Tuning an antibody against a DUF1330 protein

The target was a DUF1330 domain-containing protein from Pseudomonadota, and the sequence used may represent just one domain of it.

Target sequence: MAILNFAFTEVENSEKMQQYIDSAAPLMEKFGVEVIVRGKYLKSPLGESKNTHISGVFRFPDIETAERFYNCEEYTSLIPLRDQVGKMIFDFYEES

The binder was an antibody Fv, made of a heavy and a light variable domain.

Starting design: VH: DVQLQESGPGLVKPSQSLSLTCSVTGYSISKSSLWNWIRQFPGNKLEWMGYIDSNGQTLYNPSLKNRVSITRDTSKNQFFLKLNSVTAEDTARYYCTRMQISDDYWGQGTLVTVSA VL: DIVMTQSQKFMSTSVGDRVSITCKASQNIENFVAWYQQKPGQSPKLLIYSATKRHTGVPDRFTGSGSGTDFTLTINNMKSEDLADYFCQQLYSSLTTFGAGTKLELK

A model of the two together, with the target as the first chain:
């Protein structure tokens, strides 16, 4: 069962965001991750307004792959860079 | 269905450059994948030569000592191998591949002989 | 470089046998190991990924085991169509490397 990773990033450092994207992209490709969509927050027509952020949806082949990706040494070595980008929330959903 | 097909000259003279094309159908090379070149020597040894990713970034096997370059033409959905200053030791079957942890696709391979 | 060692270049076997092919990594590579089958005139075919998981369409007589440095591909109830070369590969590093291969032959 495929896993959708919803990512939400309040970017505080655009240069670090680009460095993180450039470093993570080939690793995601190695793990078979497909970029479904990217977007910028515009407004909330229902619910509370949110801070400006960017979003993305990334499809992993299965939960085991998603967990391996975020726990492998190549990714964990990027965590210091990731933490310099800003506030990030990653959520996993089962694709239906 | 993803398919890869190698093409190029099968005979190259020493000191010249080897140039190969991988034509991809059924998947855009601009989507999230690593597009690799792998060669297989007489005696069956496999050697990864490098990849180009969906953003056009490359990584090469250091054993090739900067003789290798991988490029792409996304409008034709093709990626390319160039290997400079070839010797008889570069005689091999050359494969293009799409490689991931849980899945891969290989072309049929093309034999390249380096001979005077 | 991470070296993948397949110490047996050839193995003699018979139809119906249980065959075990080994691969040793020069360092801990967790479970980032793939196994390939290659028949004459064909490209390599993925059998096992992540050390133990069968790729789609691979018969269940093929099993992978091991973690860390020592890995095994086992063929239960060997069939004549299983006569081929077998390679291990590490994908722990971006610089992926392969074992030298093990050729299965009939006794």
């Amino acid at each position: 069962m495929a896993i959708l990773n919803f990512a939400f990033t309040e970017v505080e450092n655009s240069e670090k965001m680009q460095q993180y994207i450039d470093s993570a992209a080939p690793l995601m490709e190695k793990f078979g991750v497909e970029v479904i969509v990217r977007g910028k927050y515009l407004k909330s027509p229902l619910g509370e307004s949110k801070n400006t952020h960017i979003s993305g949806v990334f499809r992993f082949p299965d939960i085991e792959t998603a967990e391996r990706f975020y726990n492998c040494e190549e990714y964990t070595s990027l965590i210091p860079l990731r933490d310099q980008v800003g506030k990030m929330i990653f959520d996993f959903y089962e694709e239906s | 269905d993803v398919q890869l097909q190698e093409s190029g000259p099968g005979l190259v003279k020493p000191s010249q450059s080897l140039s190969l094309t991988c034509s991809v159908t059924g998947y855009s090379i601009s989507k999230s994948s690593l597009w690799n070149w792998i060669r297989q020597f007489p005696g069956n040894k496999l050697e990864w030569m490098g990849y180009i990713d969906s953003n056009g970034q490359t990584l090469y096997n250091p054993s090739l000592k900067n003789r290798v370059s991988i490029t792409r033409d996304t409008s034709k959905n093709q990626f390319f191998l160039k290997l400079n200053s070839v010797t008889a030791e570069d005689t091999a079957r050359y494969y293009c591949t799409r490689m991931q942890i849980s899945d891969d696709y290989w072309g049929q391979g093309t034999l390249v002989t380096v001979s005077a | 470089d991470i070296v993948m060692t397949q110490s047996q270049k050839f193995m003699s076997t018979s139809v119906g046998d249980r065959v075990s092919i080994t691969c040793k990594a020069s360092q801990n590579i967790e479970n980032f190991v793939a196994w390939y089958q290659q028949k004459p005139g064909q490209s390599p075919k993925l059998l096992i990924y992540s050390a133990t998981k069968r790729h789609t369409g691979v018969p269940d007589r093929f099993t992978g085991s091991g973690s860390g440095t020592d890995f095994t591909l086992t063929i239960n109830n060997m069939k004549s169509e299983d006569l081929a070369d077998y390679f291990c590969q590490q994908l722990y590093s971006s610089l992926t490397t392969f074992g030298a291969g093990t050729k299965l032959e009939l006794k």

The site on the target was mostly helical and rich in charge. It took in D22, P26, E29, K30, F31, E64, R68, E73 and E74 on helices, G32, V33 and C72 in loops, and E34 and R38 on strands.

All structures and binding effects described here were computed, not measured. Numbering runs sequentially along each chain, with no antibody scheme applied. Binder residues are marked heavy or light, and unmarked residues belong to the target. Each design was built on and compared with the best one so far, called the reference, which was initially the starting design.

1. Consider heavy L34P, heavy S102T and light S93P. Relative to the reference, predicted affinity was sharply lowered. Heavy L34, in CDR-H1, had rested against P26, E29 and K30, while heavy S102 had no consistent partner and light S93 only grazed K30. The variant could not be placed reliably on the target. Proline restricts the backbone and removes its NH, so either new proline may have distorted a loop.

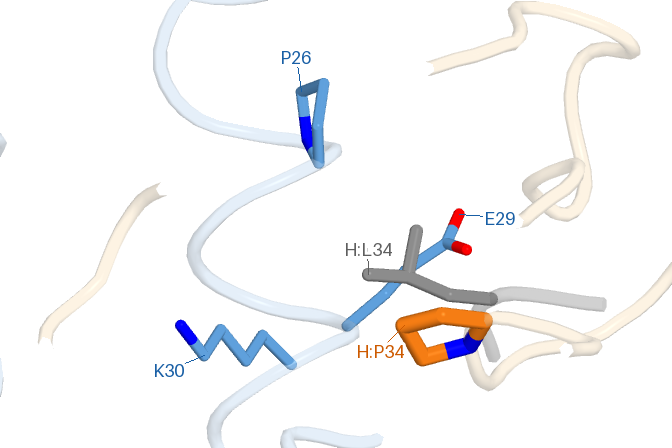
Heavy L34P beside P26, E29 and K30, with the old side chain in gray, the new one in orange and target residues in blue. Here and below, any dashes link polar atoms that lie close in one sampled model; a bond that most other predictions lack is treated as absent in the text.

2. With heavy L34F, heavy S102D and light F32L, predicted affinity was badly compromised. Light F32, in CDR-L1, had lain against F31, R68 and C72, where a flat ring suits both an aromatic neighbor and an arginine. Leucine offers less surface there, while phenylalanine may have crowded the space heavy L34 filled. No dependable binding geometry emerged to test either idea.

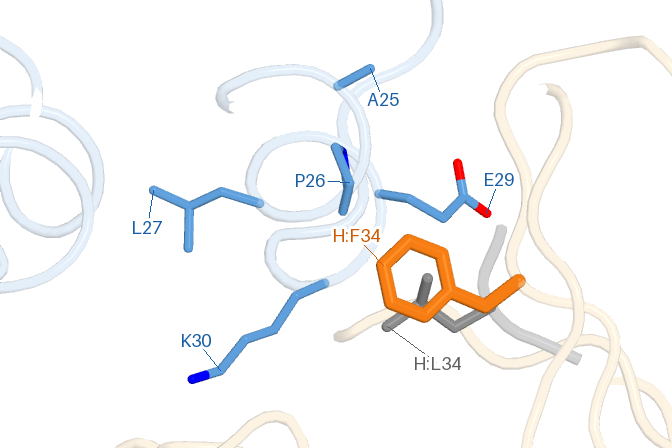
Heavy L34F with A25, P26, L27, E29 and K30.

3. Following heavy D53N, heavy Q100N and heavy D103L, the modelled complex was much less stable. Heavy D53 had sat near the like-charged E29, heavy Q100 had leaned on G32, and heavy D103 had no lasting target contact. Removing an acid beside E29 would ordinarily ease repulsion, yet the antibody's position became uncertain. The old contacts did not explain the loss.

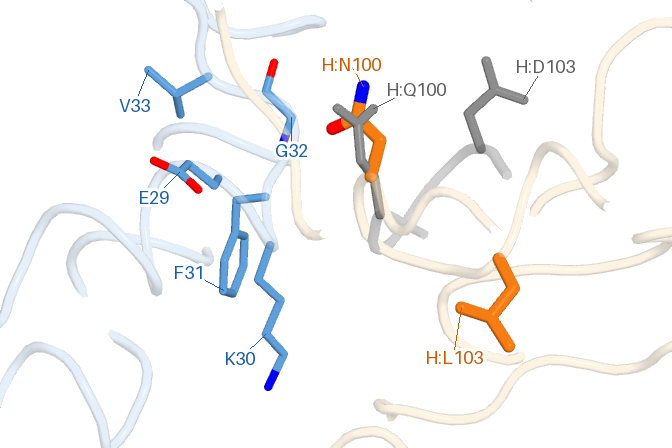
Heavy Q100N and heavy D103L laid onto the reference pose, near E29, K30, F31, G32 and V33.

4. The variant with heavy S32H, heavy I101T, light S50H and light K53Y showed a steep decrease in predicted affinity. Heavy I101, in CDR-H3, had covered K30 and F31 and made a backbone-to-backbone hydrogen bond with K30. Light S50 had hydrogen-bonded to R68, and the other two positions had made only faint contact. No trustworthy pose remained, perhaps because threonine was less hydrophobic or the histidines were too bulky.

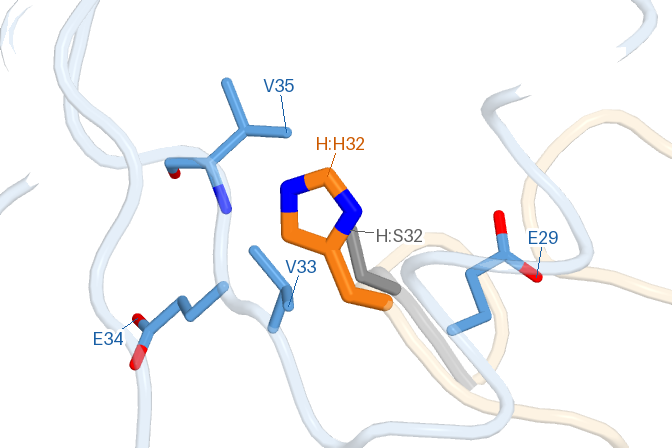
Heavy S32H laid onto the reference pose, near E29, V33, E34 and V35.

5. Next came heavy L34K, heavy S54D, light L91R and light S94N, which greatly lowered predicted affinity and left the docking unresolved. Heavy S54 had hydrogen-bonded to E29, light S94 to E74, and the backbone of light L91 to K30. In that arrangement, the changes would have put an acid beside E29 and new positive charges beside K30, so repulsion was a plausible cause.

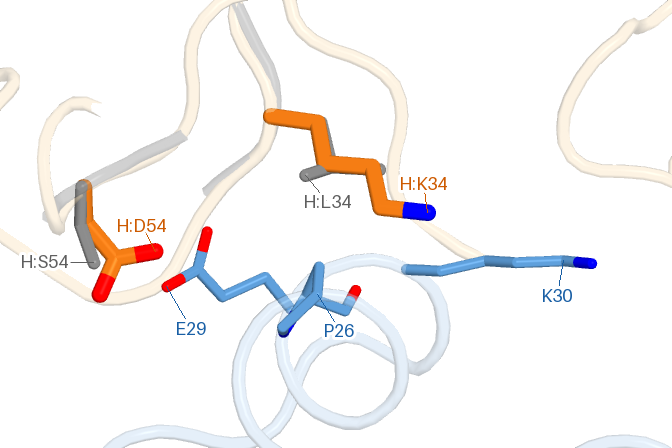
Heavy L34K and heavy S54D laid onto the reference pose, near P26, E29 and K30.

6. For heavy S32T, heavy S54T and light Y92L, computed affinity was severely compromised. Heavy S54 had held E29 through both backbone and side chain, and light Y92 had hydrogen-bonded to E73. Leucine cannot make that side-chain bond, and threonine's extra methyl may have fitted poorly at either serine position. The model gave no clear placement from which to judge.

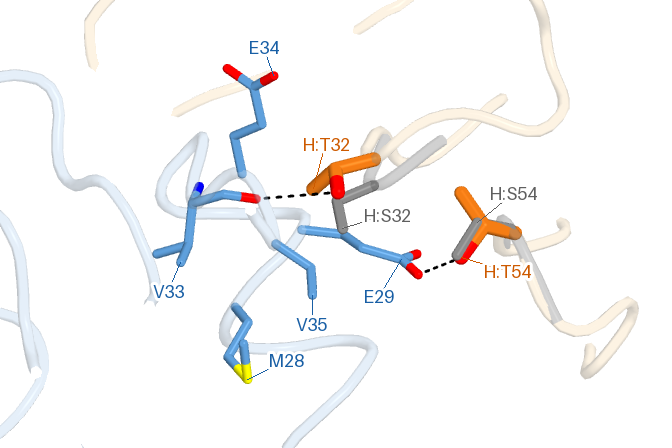
Heavy S32T and heavy S54T with M28, E29, V33, E34 and V35.

7. After heavy S32G, heavy L34I and light Y92I, the complex was predicted to be far less stable, with no settled pose. The tyrosine hydroxyl facing E73 was again removed. Isoleucine kept heavy position 34 hydrophobic, but it branches closer to the backbone than leucine and may have fitted P26, E29 and K30 less well.

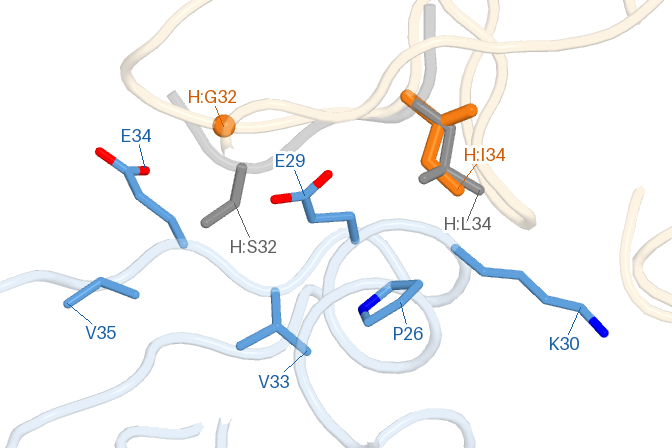
Heavy L34I and heavy S32G with P26, E29, K30, V33, E34 and V35.

8. With heavy S33F, heavy L34F, heavy I101M and light S93T, predicted affinity decreased markedly. Heavy S33 had only brushed E29, while heavy L34 and heavy I101 had both pressed against K30. Adjacent phenylalanines may have been too much bulk for a loop lying so near the helix, though the new contacts could not be determined.

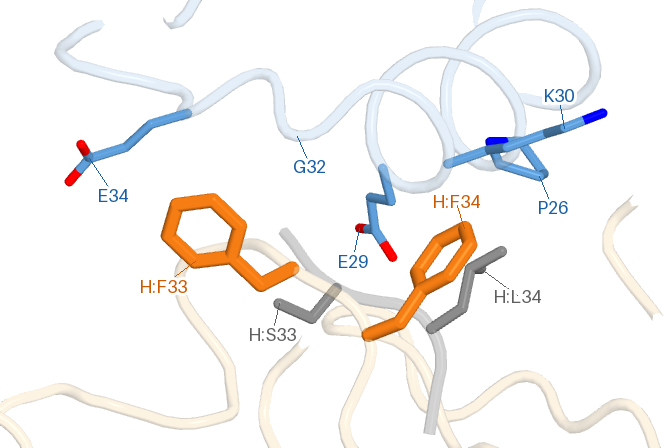
Heavy L34F and heavy S33F with P26, E29, K30, G32 and E34.

9. Consider heavy S33G, heavy N55R, heavy Q57I and light N31D. Predicted affinity was raised, and this design became the reference. Heavy G33 formed a backbone hydrogen bond to E29, perhaps because losing the side chain allowed a closer approach. Heavy R55, in CDR-H2, made a salt bridge with D22 and lay against A25, where asparagine had hardly reached the target. Light D31 turned a hydrogen bond with R68 into a salt bridge, while heavy I57 found no regular partner. Elsewhere, heavy Y27 hydrogen-bonded to E34 and heavy S32 settled against it, although light E30 came near the like-charged E73. Better charge pairing probably helped, but no single change could be credited.

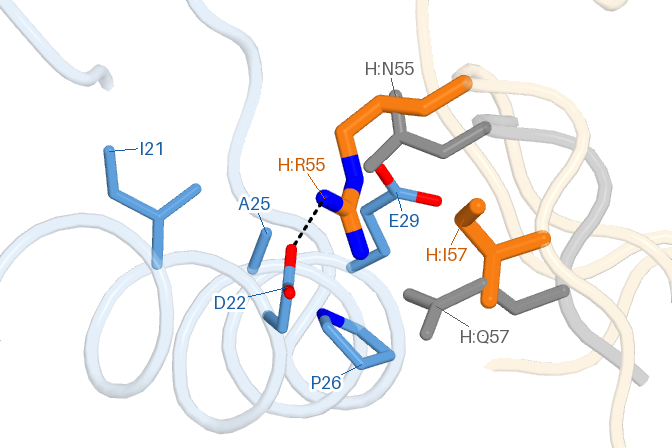
Heavy N55R and heavy Q57I with I21, D22, A25, P26 and E29.

10. For heavy D53Y, heavy R55K, heavy I101V and light K53N, predicted affinity was compromised. Heavy Y53 replaced an unfavorable charge with packing on A25, P26 and E29, heavy I57 reached D22, and heavy V101 kept the isoleucine's contacts. However, heavy K55 lost the salt bridge with D22, and light N53 lost the one light K53 made with E64 in the reference. Heavy Y27 and heavy S32 also let go of E34, and the latter of the V33 backbone. These losses apparently outweighed the added packing.

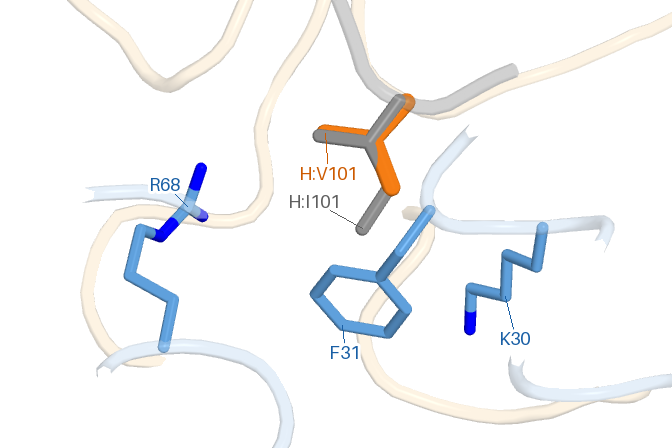
Heavy I101V with K30, F31 and R68.

11. Following heavy S32M, heavy I101T, light S50A and light L91Y, the predicted complex was much less stable. In the reference, heavy S32 hydrogen-bonded to the V33 backbone and light S50 to R68. Neither replacement had a hydroxyl to continue those bonds, and tyrosine added bulk where the light L91 backbone met K30. Any of these could have contributed, as the pose was too uncertain to read.

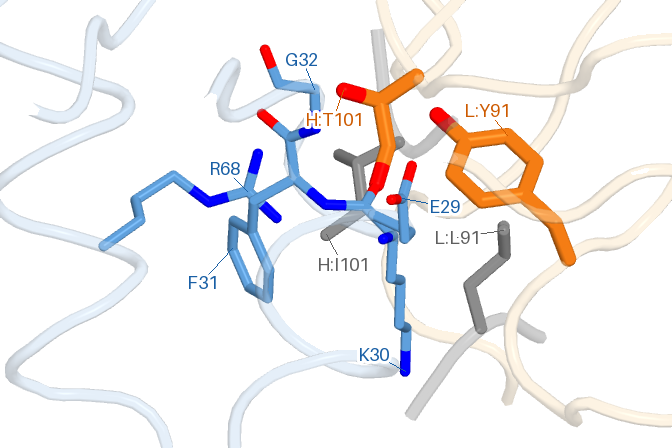
Heavy I101T and light L91Y with E29, K30, F31, G32 and R68.

12. The variant carrying heavy D53E, heavy R55K and heavy I101T had greatly decreased predicted affinity. Heavy E53 remained close to E29 and now pressed its longer acidic side chain against it. Heavy K55 again failed to hold D22, and heavy S32 lost its packing on E34. Heavy T101 kept the contacts with K30 and F31, though a polar group may suit that surface less well. Retaining those contacts was evidently not enough.

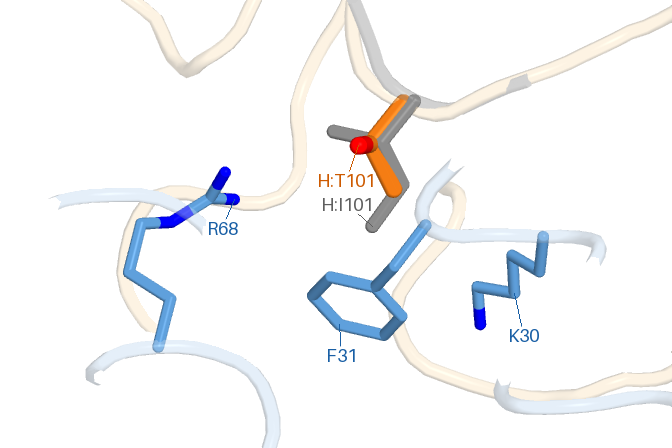
Heavy I101T with K30, F31 and R68.

13. Then came heavy Y27W, heavy R55P, light S50R and light K53L, which sharply lowered predicted affinity. The original side chains had bonded with E34, D22, R68 and E64, respectively. Proline and leucine cannot form salt bridges, and light R50 would have faced another arginine. No reliable complex was modelled, consistent with disturbing so much polar pairing at once.

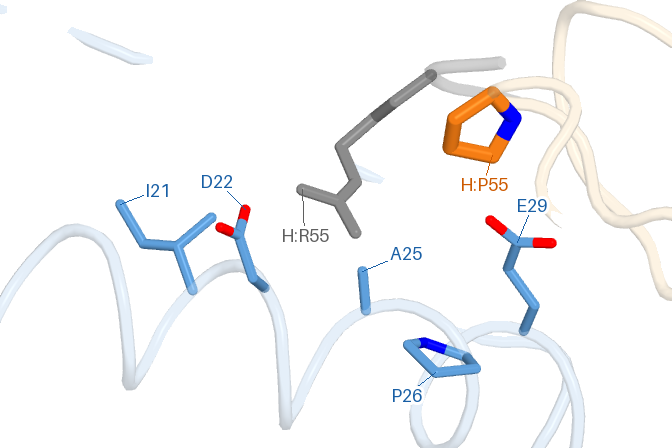
Heavy R55P with I21, D22, A25, P26 and E29.

14. With heavy G33A, heavy L34A and heavy Y51F, expected affinity was heavily compromised and the binding orientation was unclear. The changes added a methyl where heavy G33 bonded to E29, trimmed the leucine covering P26, E29 and K30, and took the hydroxyl from a tyrosine resting on P26. That such modest changes cost so much suggested a close fit along this helix.

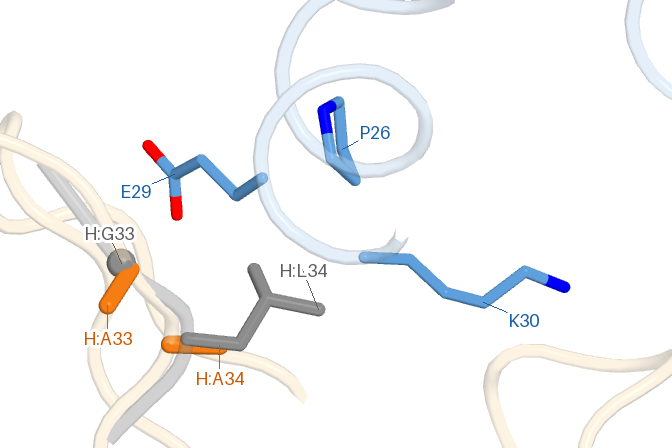
Heavy L34A and heavy G33A with P26, E29 and K30.

15. After heavy G33S, heavy S54T, light F32Y and light Y92P, the computed complex was far less stable and had no well-defined pose. Both heavy changes altered residues bonded to E29. Light Y32 added a hydroxyl to the ring lying on F31, R68 and C72, and proline removed the tyrosine that bonded to and packed against E73. The starting design had accommodated serine at heavy position 33, so that reversal alone seemed unlikely to explain the lost pose.

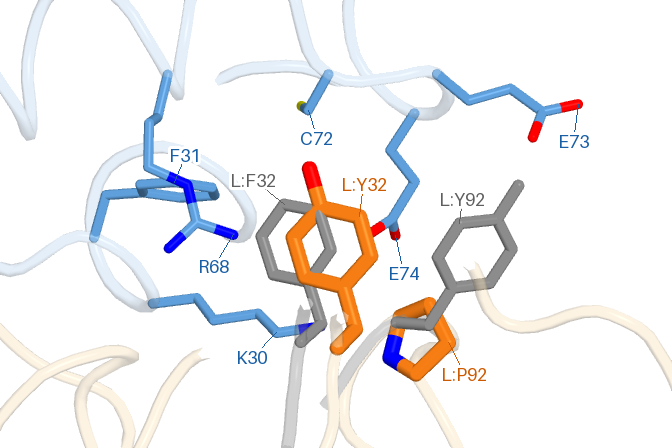
Light F32Y and light Y92P with K30, F31, R68, C72, E73 and E74.

16. With heavy D53S, heavy Q100T and heavy D103E, predicted affinity increased, and this design became the reference. Heavy S53 only skimmed E29, without the aspartate's like charge. Heavy T100 still rested on G32, and heavy E103 stayed out of regular contact. Heavy I57 gained packing on D22 and P26, while light F32 lost C72. Relief of repulsion was a reasonable inference, but design 3 had also removed that charge and fared poorly, so the particular residue or the accompanying changes mattered too.

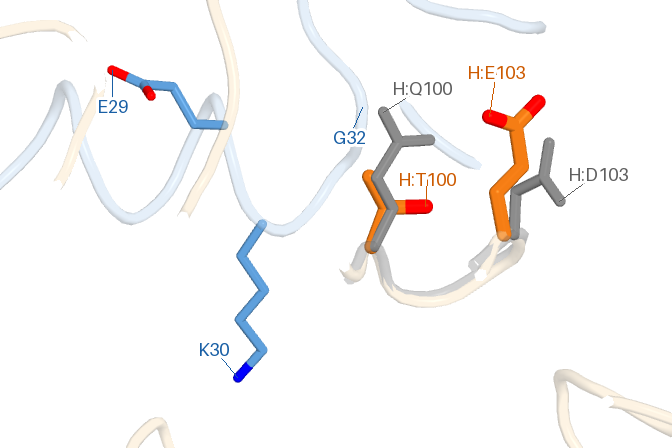
Heavy Q100T and heavy D103E with E29, K30 and G32.

Design 16 was the best overall, with predicted binding far better than the start and an interface modelled with moderate confidence. It carried heavy S33G, heavy N55R, heavy Q57I and light N31D from design 9, plus heavy D53S, heavy Q100T and heavy D103E.

Final design: VH: DVQLQESGPGLVKPSQSLSLTCSVTGYSISKSGLWNWIRQFPGNKLEWMGYISSRGITLYNPSLKNRVSITRDTSKNQFFLKLNSVTAEDTARYYCTRMTISEDYWGQGTLVTVSA VL: DIVMTQSQKFMSTSVGDRVSITCKASQNIEDFVAWYQQKPGQSPKLLIYSATKRHTGVPDRFTGSGSGTDFTLTINNMKSEDLADYFCQQLYSSLTTFGAGTKLELK

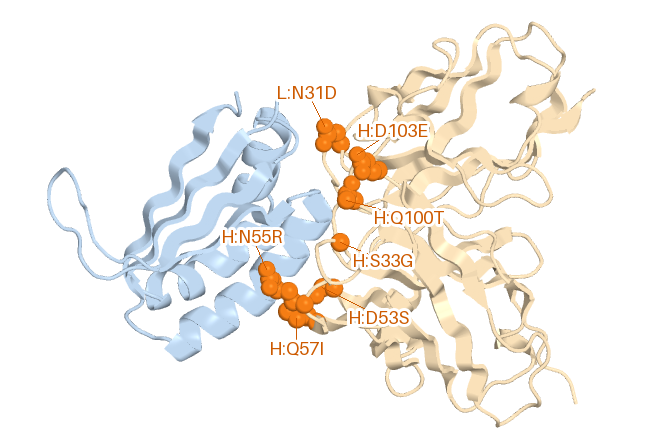
The whole final complex, with the target in pale blue, the binder in pale orange and side chains that differ from the start as orange spheres.

Because changes always came in groups, the preferences at individual positions remained inferences. The predictions favored a close fit along the target's stretch from P26 to G32. Around E29, that meant small, uncharged residues: glycine at heavy 33 and serine at heavy 53 and 54. Heavy L34 and heavy I101 supplied aliphatic cover for P26, K30 and F31, supported by heavy Y51, heavy I57, heavy T100 and light F32. The backbones of heavy I101 and light L91 held K30.

Around this center, the predictions favored complementary charges and hydroxyls: light D31 and light S50 for R68, light K53 for E64, light Y92 for E73, light S94 for E74, and heavy S32 for the V33 backbone. Arginine at heavy 55 was less certain, since it paired with D22 in design 9 but sat near the like-charged R38 in the final model. The predictions argued against acids beside E29, new positive charges beside K30 or R68, prolines in the contact loops, extra bulk in CDR-H1, and giving up the hydroxyls and salt bridges at the rim.